The starting design was an antibody Fv modelled against a bacterial HPr domain-containing protein, with its loops lying across several of the target's strands and a connecting turn. All structures and binding outcomes described here came from computation, not experiment.

Target sequence: MVEKEIWVENRLGLHARPAAQVAQLAQKFDGDIILEKDGARVNARDLLALLALDCPQGTRLVLRAIGPQAQEAAAAIFSLFARKFGEK

Starting design: VH: EVQLQQSGAELVKPGSSVKISCKTSGDTSTKYYINWVKQSHGKSLEWIGNIYVEKDTTRYNQKFKGKATLTVDKSSSTAYIQLNSLTSEDSAVYYCARRPYFTTVSKEWIMGYWGQGTTLTVSS VL: DIVMTQSPASLSASVGDTVTITCRASEFVSYFLTWYQQKQGGSPQLLVYAASNLADAVPSRFSGSGSGTQFSLKINRLQPEDFGTYYCQHDFNYPYAFGGGTKLEIK

Computed backbone of the complex, before any changes:
Amino acid sequence: MVEKEIWVENRLGLHARPAAQVAQLAQKFDGDIILEKDGARVNARDLLALLALDCPQGTRLVLRAIGPQAQEAAAAIFSLFARKFGEK
Amino acid sequence: EVQLQQSGAELVKPGSSVKISCKTSGDTSTKYYINWVKQSHGKSLEWIGNIYVEKDTTRYNQKFKGKATLTVDKSSSTAYIQLNSLTSEDSAVYYCARRPYFTTVSKEWIMGYWGQGTTLTVSS
Amino acid sequence: DIVMTQSPASLSASVGDTVTITCRASEFVSYFLTWYQQKQGGSPQLLVYAASNLADAVPSRFSGSGSGTQFSLKINRLQPEDFGTYYCQHDFNYPYAFGGGTKLEIK
């Protein structure tokens, strides 16, 4: 298992466009990919659950990846957040 | 050692309100959650909700919204559950619980320390 | 909401036996599954967290396994102090939920 803290740094937060990017990227990997906010966890492949998590700019999340591709999946998702989903 | 001490048993009439306390000792940190759990007749356990002590933020099981109100007094390290509009269905043992470890953020929700329980009896 | 289904509801066993209790989640919970032991007259006590990690001071004859939706608690070489009620609980998302419990009685 790989566990990393990540932050939502883009101005508009984890709205539909970034959430879709996270879900699409997560689907490229096997195993569990989990995002957590305040004790609530979602499957990162589930677009509706990501939106329901309600993550404005500045939100702290915990990323967990489990399985044989855990390191690759975590690195890819972390990088997507760090690049602000290609937004301001 | 972290310990949770709950207030004593309550016998109350239908329609009234009650406030149960849960005092934490043995820890000076405020970075923890207090969870509240209902146990009916020594059987099923139901999660009522929790409160994050440091920021005084709450979450409720939808089943208990309007029934339960969670608060905390940081200066006394005491959490409270208030139960309103009591009926016989609210008769149960109520527990507070919190994590036992200095853990990563992934484990701060684990209920490792439990209070002794508070028996609430609602009768006419 | 995620429902936890625990089986069996009760179990009779002798000291020295090996027993297994199972727990099924109605939806995916990954490894976010906790086991508690409650002895008569007492509060629930943490036994296993994150599906397979033993809590402090829990004997190694206890083991948890599973992920996703299917989980098991195994007790080897059952001891007199192991009798009581066992609960599983998910903490994947809100609301958290418990299984109905397994009462383990001496035969």

Numbering runs sequentially along each chain. Antibody residues are marked VH or VL, and unmarked residues belong to the target.

VL supplied most of the initial interface. CDR-L1 covered the area around D32, I34 and I66, while CDR-L3 followed the stretch from D38 to V42. VH R59 formed a salt bridge with D38, VH V105 rested against V62, and VH E108 lay near the similarly charged E36. Each candidate was made from, and compared with, the best design so far, called the parent. Its edits were carried forward only if it became the new parent.

## Candidate 1: VH R59G, VL S30N and VL F32W

Three interface residues changed together. VH R59 had paired with D38, VL S30 had hydrogen-bonded to D32 and touched I34, and VL F32 had lain against I34, R41 and R64. The candidate was predicted to bind worse and could not be placed reliably on the target. Glycine cannot form the salt bridge, and the larger CDR-L1 side chains may have crowded I34, but the effects could not be separated.

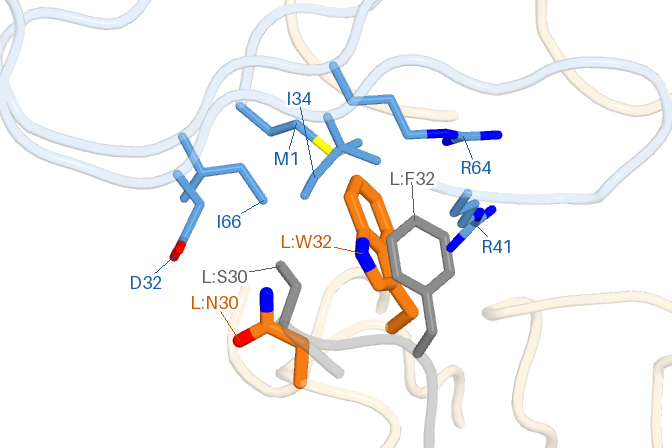
VL F32W and VL S30N are shown near D32, I34, R41 and R64, with old side chains in gray, new ones in orange and target residues in blue. Throughout, dashed lines are the polar contacts of just the one model drawn; the discussion ignores those that don't recur across predictions.

## Candidate 2: VL Y96T

In CDR-L3, VL Y96 had donated a hydrogen bond to the backbone of G39, in the target's turn. Replacing it with threonine was predicted to impair binding, and no dependable arrangement of the complex emerged. Threonine also has a hydroxyl, but probably holds it too close to the main chain to reach the same partner.

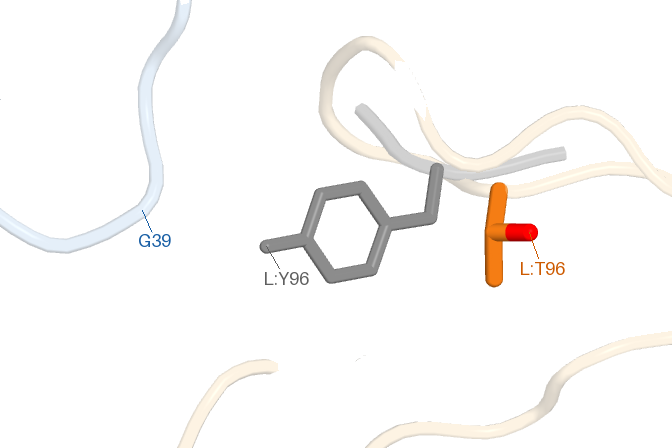
VL Y96T is shown beside G39.

## Candidate 3: VL F32P

Proline replaced the CDR-L1 ring that contacted I34, R41 and R64. The predicted effect was negative, with the binding position left uncertain. An aromatic face can cover both an aliphatic side chain and the flat end of an arginine. Proline offers much less surface and may also have distorted the loop.

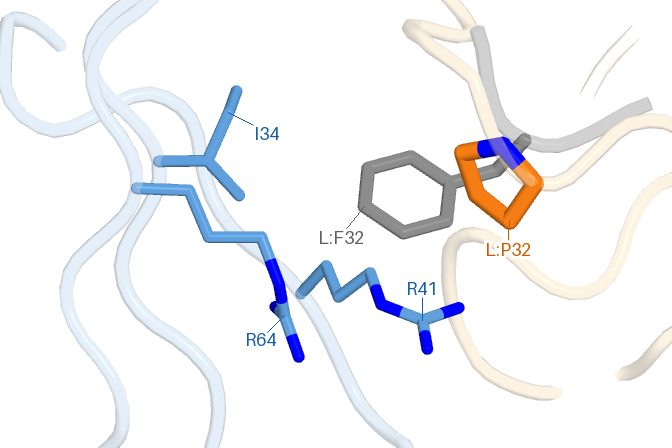
VL F32P is overlaid on the parent's pose beside I34, R41 and R64.

## Candidate 4: VL F32Q

The same ring, among I34, R41 and R64, was next exchanged for glutamine. The modelled interface deteriorated, and the new contacts could not be trusted. Because glutamine lacks proline's backbone restrictions, the two results together suggested that loss of the ring itself mattered.

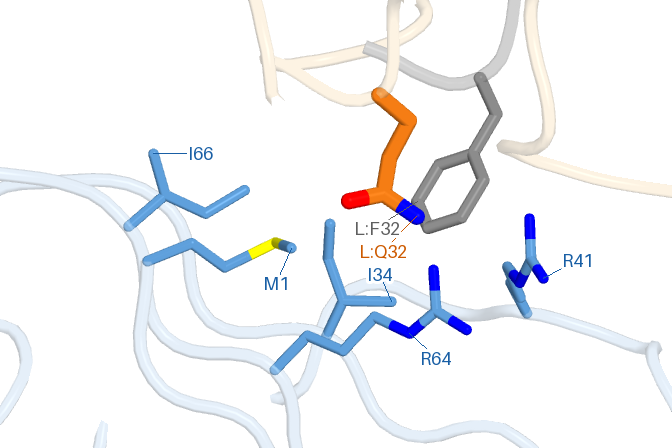
VL F32Q is shown with M1, I34, R41, R64 and I66.

## Candidate 5: VH V105Y and VL Y94L

VH V105 in CDR-H3 had touched V62, while VL Y94 in CDR-L3 had hydrogen-bonded to the backbone of D38 and covered G39 and A40. With tyrosine and leucine in their respective places, the Fv was predicted to bind worse. Its placement was unresolved. Leucine cannot supply that hydrogen bond, although the bulkier VH residue may also have contributed.

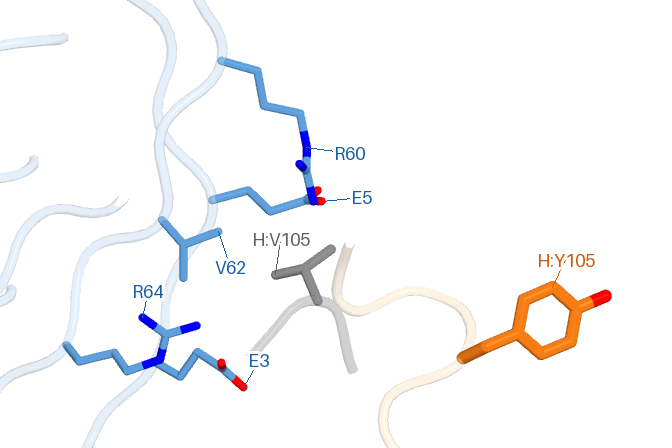
VH V105Y is superimposed on the parent's pose near E3, E5, R60, V62 and R64.

## Candidate 6: VL Y31G

This edit removed the CDR-L1 side chain that leaned against M1 and I66. Predicted binding worsened, and the model settled on no clear orientation. Glycine both removes contact surface and makes a loop more flexible, and either could have been responsible.

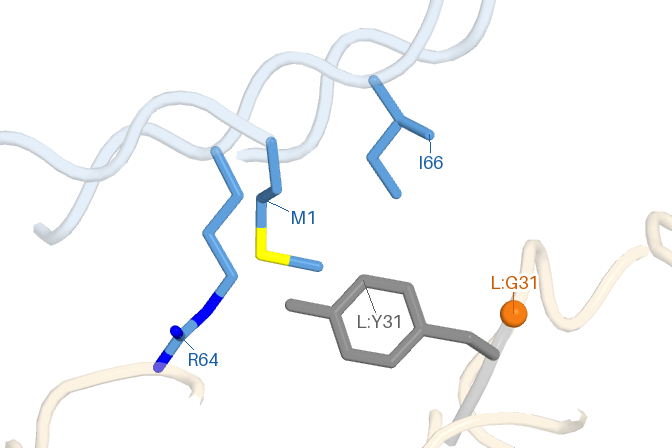
VL Y31G is shown near M1, R64 and I66.

## Candidate 7: VH D56G and VH V105F

VH D56 in CDR-H2 had no consistent target partner, whereas VH V105 met V62. Changing them to glycine and phenylalanine left predicted binding about the same, so the parent was retained. VH G56 remained out of contact, VH F105 only grazed E3, and VH Y101 gained a hydrogen bond to R60. The ring seemed to be tolerated without finding a snug fit.

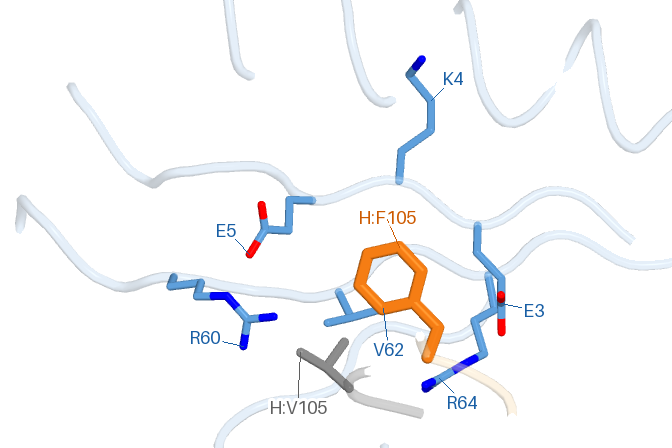
VH V105F is shown among E3, K4, E5, R60, V62 and R64.

## Candidate 8: VH W109K and VL Y94N

Lysine replaced VH W109, a CDR-H3 residue without a stable target contact, and asparagine replaced the tyrosine lying along D38, G39 and A40. The pair was predicted to impair binding and gave no reliable complex. Asparagine was probably too short to cover the turn, and losing tryptophan may have disturbed the antibody's own loop packing.

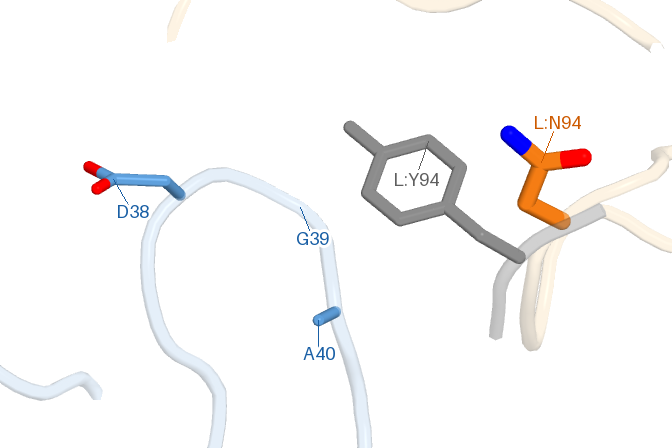
VL Y94N is shown beside D38, G39 and A40.

## Candidate 9: VL D91Y

VL D91 in CDR-L3 had engaged R41 through both a salt bridge and a backbone hydrogen bond. With tyrosine there, the candidate was predicted to bind far better and became the parent.

The salt bridge disappeared, but the backbone bond survived. Elsewhere, VH W109 came to rest against R41, and VL F28 reached N43. The tyrosine may have helped organize an aromatic setting for R41. An exposed salt bridge can be worth less than it appears, since both charges must give up some water to form it.

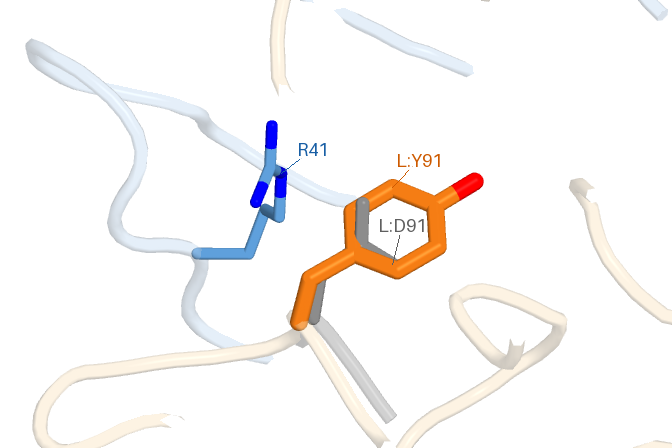
VL D91Y is shown next to R41.

## Candidate 10: VL Y91D and VL Y96N

VL Y91, bonded through its backbone to R41, reverted to aspartate, while asparagine replaced the tyrosine that reached the backbone of G39. The predicted effect was strongly negative, and the Fv could not be positioned with confidence. Undoing the previous gain probably explained much of this, with the shorter side chain at VL 96 a possible further cost.

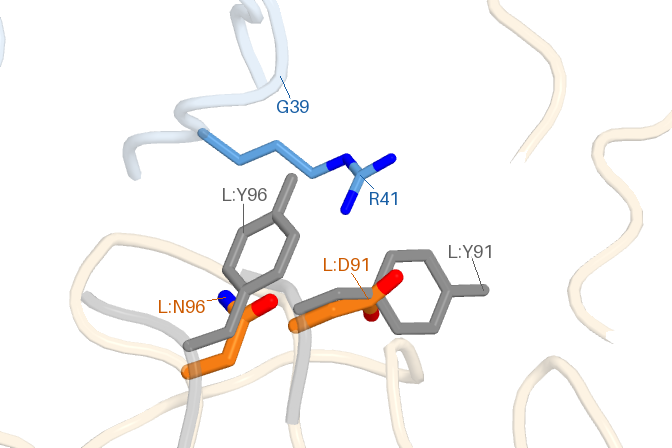
VL Y91D and VL Y96N are shown with G39 and R41.

## Candidate 11: VH V105L and VL Y31N

In the parent, VH V105 only brushed E3, V62 and R64, and VL Y31 lay against M1 and I66. On changing them to leucine and asparagine, the modelled interface improved greatly. Both edits passed into the new parent.

VH L105 settled against E3, E5 and V62 and made a backbone hydrogen bond to R64, while VH E108 gained a salt bridge with R60. VL N31 kept only faint contact with M1 and I66, and VL F28 left N43. Leucine's extra reach plausibly let it cover V62 and the carbon stems of the glutamates, although the paired edits prevented assigning the gain to it alone.

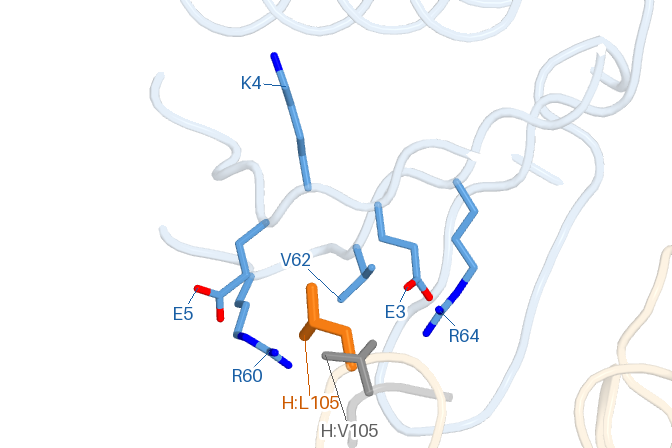
VH V105L is shown with E3, K4, E5, R60, V62 and R64.

## Candidate 12: VL Y91A and VL F92Y

These adjacent CDR-L3 residues both made backbone hydrogen bonds to R41, and VL F92 also nestled against R41 and V42. Shortening the first and adding a hydroxyl to the second was predicted to impair binding severely. No trustworthy geometry remained to inspect. Alanine may have removed support around R41, or the added hydroxyl may have fitted poorly.

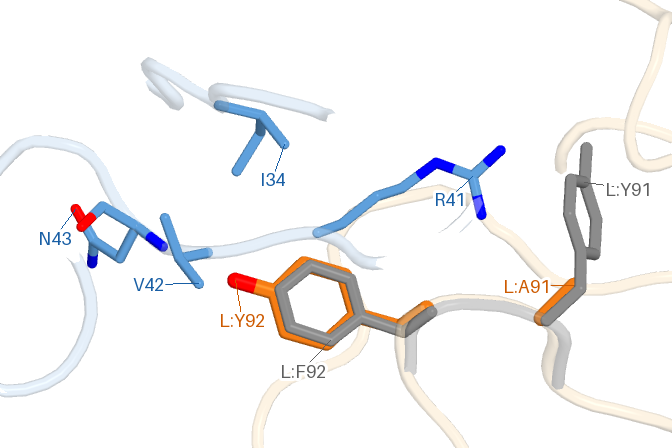
VL F92Y and VL Y91A are shown near I34, R41, V42 and N43.

## Candidate 13: VH F102T, VL V29I and VL F92M

Neither VH F102 in CDR-H3 nor VL V29 in CDR-L1 touched the target consistently. VL F92 contacted R41 and V42, with a hydrogen bond between its backbone and that of R41. The candidate was predicted to bind better and became the parent, keeping all three edits.

VL M92 preserved the backbone bond and the packing against R41, but not the V42 contact. VH T102 and VL I29 found no steady partners, and VL F28 lost contact with I34. These contacts did not explain the improvement.

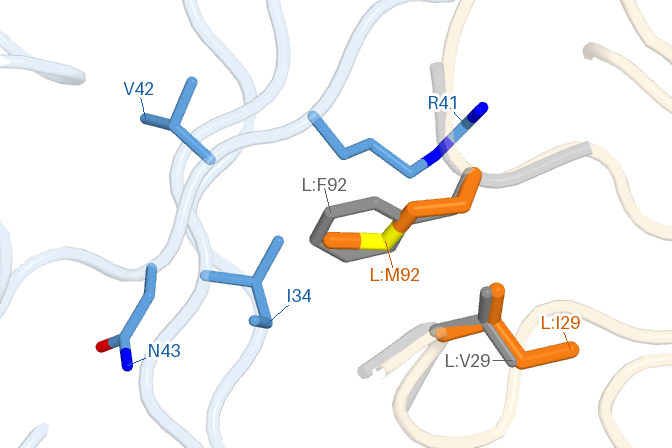
VL F92M and VL V29I are shown with I34, R41, V42 and N43.

## Candidate 14: VH S106N and VL Y96F

VH S106 in CDR-H3 had made a backbone hydrogen bond to E3, and VL Y96 had bonded to the backbone of G39. With asparagine and phenylalanine substituted, the modelled interface deteriorated sharply. Both bonds were lost, leaving VH N106 skimming E3 and R64 and VL F96 hardly meeting G39. Phenylalanine lacks the necessary hydroxyl, while asparagine may have displaced the CDR-H3 backbone.

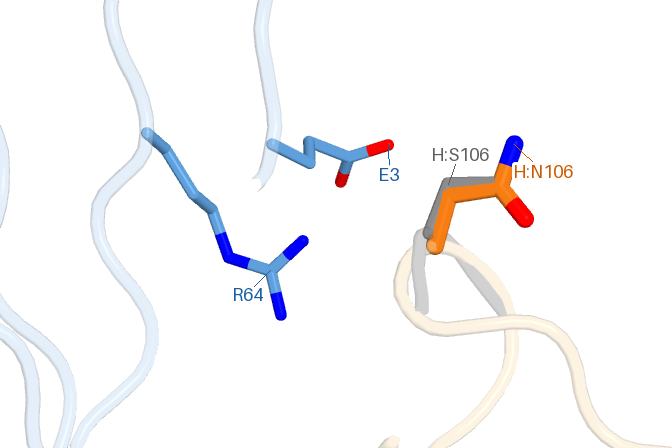
VH S106N is shown beside E3 and R64.

## Candidate 15: VH L105G

Glycine replaced the leucine that now spanned E3, K4, E5 and V62 and bonded through its backbone to R64. This candidate was predicted to bind far worse.

VH G105 made only glancing contact with E3 and R64. VH E108 lost its salt bridge to R60, and VL N31 lost I66. New VL contacts with I34 and V42 did not compensate, nor did the separation of VH E108 from E36. The leucine therefore appeared to anchor its loop as well as contribute its own packing.

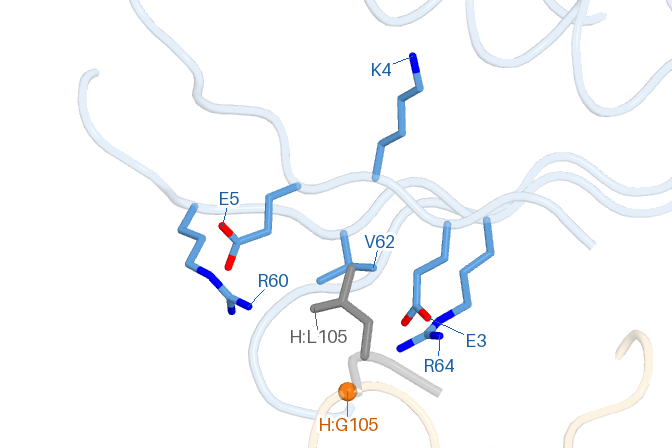
VH L105G is shown among E3, K4, E5, R60, V62 and R64.

## Candidate 16: VL Y91A and VL Y94R

Two CDR-L3 tyrosines were replaced. VL Y91 now rested on R41 as well as bonding to it, and VL Y94 followed D38, G39 and A40. The predicted effect was large and negative.

VL A91 kept only the backbone bond, and VL R94 scarcely reached A40. Although VL M92 gained contact with V42, VH L105 lost its hold on E3, K4 and E5. Removing the rings may thus have shifted how the whole Fv sat.

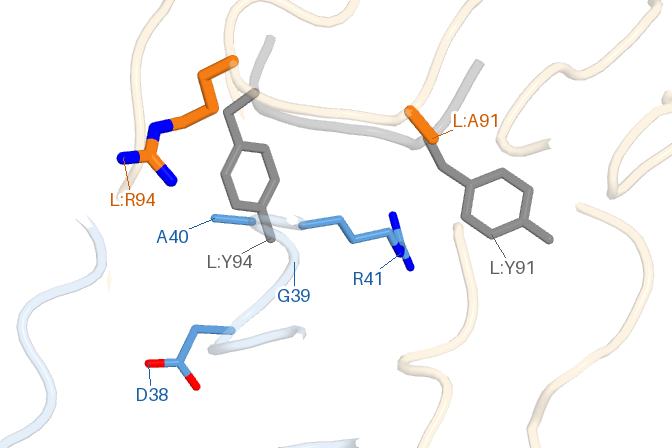
VL Y94R and VL Y91A are shown with D38, G39, A40 and R41.

## Candidate 17: VH L105G, VL N31G and VL M92Q

VH L105 had engaged E3 through E5, V62 and R64, VL N31 had touched I66, and VL M92 had bonded to and lain against R41. Predicted binding was much worse after the three edits, with no well-defined complex. VH L105G had already been very costly alone, so little could be inferred about the other two.

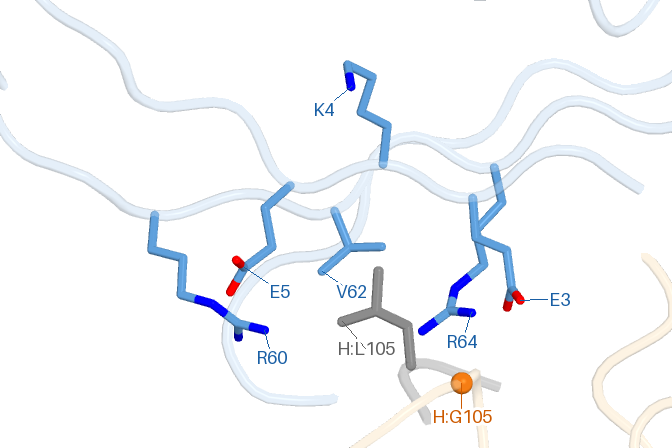
VH L105G is overlaid on the parent's pose near E3, K4, E5, R60, V62 and R64.

## Candidate 18: VL Y96M

Methionine took the place of the tyrosine bonded to the backbone of G39. The edit was predicted to impair binding, and the parent stood. VL M96 made no lasting target contact. Together with the threonine result, this suggested that the position needed both reach and a hydroxyl.

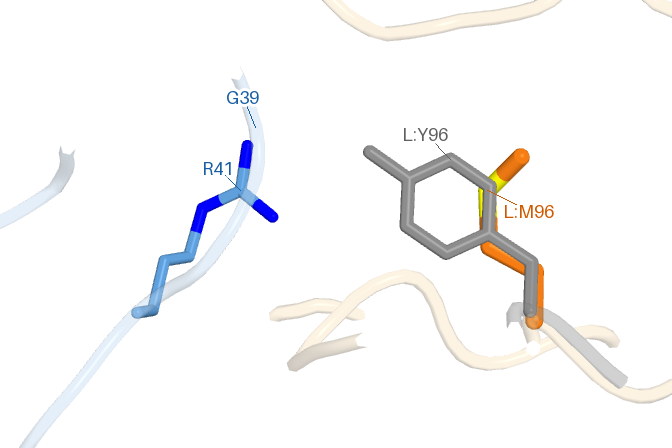
VL Y96M is shown beside G39 and R41.

## The final design

Candidate 13 was the best overall. It had a confidently modelled interface and was predicted to bind far better than the starting design. It carried VH F102T and V105L, together with VL V29I, Y31N, D91Y and F92M.

Final design: VH: EVQLQQSGAELVKPGSSVKISCKTSGDTSTKYYINWVKQSHGKSLEWIGNIYVEKDTTRYNQKFKGKATLTVDKSSSTAYIQLNSLTSEDSAVYYCARRPYTTTLSKEWIMGYWGQGTTLTVSS VL: DIVMTQSPASLSASVGDTVTITCRASEFISNFLTWYQQKQGGSPQLLVYAASNLADAVPSRFSGSGSGTQFSLKINRLQPEDFGTYYCQHYMNYPYAFGGGTKLEIK

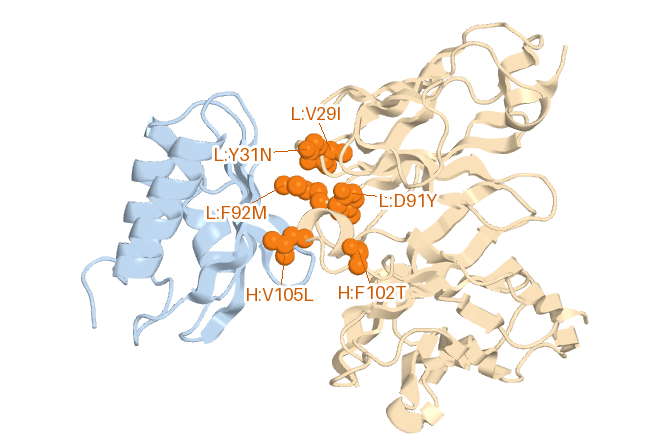
The final complex is shown with the target in pale blue, the Fv in pale orange and side chains that differ from the start as orange spheres.

## What the target wants from a binder

The predictions favored aromatic packing around R41 over a salt bridge from VL 91. Tyrosine at that position joined VL F32 and VH W109 around the arginine, while the backbones of VL 91 and 92 hydrogen-bonded to it. VL 92 accommodated phenylalanine or methionine. At the neighboring turn, tyrosines were preferred at VL 94 and 96, where their hydroxyls reached the backbones of D38 and G39.

On the strands, the models favored a medium-sized aliphatic side chain, leucine, at VH 105 over E3, K4, E5 and V62, with a small serine beside it at VH 106. VL S30 and VL F32 covered I34, and salt bridges from VH R59 to D38 and VH E108 to R60 accompanied this packing, though neither bridge was tested alone.

The predictions argued against glycine at VH 105 or VL 31, proline or glutamine at VL 32, and side chains lacking tyrosine's reach or hydroxyl at VL 96. Replacing VL Y91 or VL Y94 was also consistently disfavored, although those replacements always came with other edits.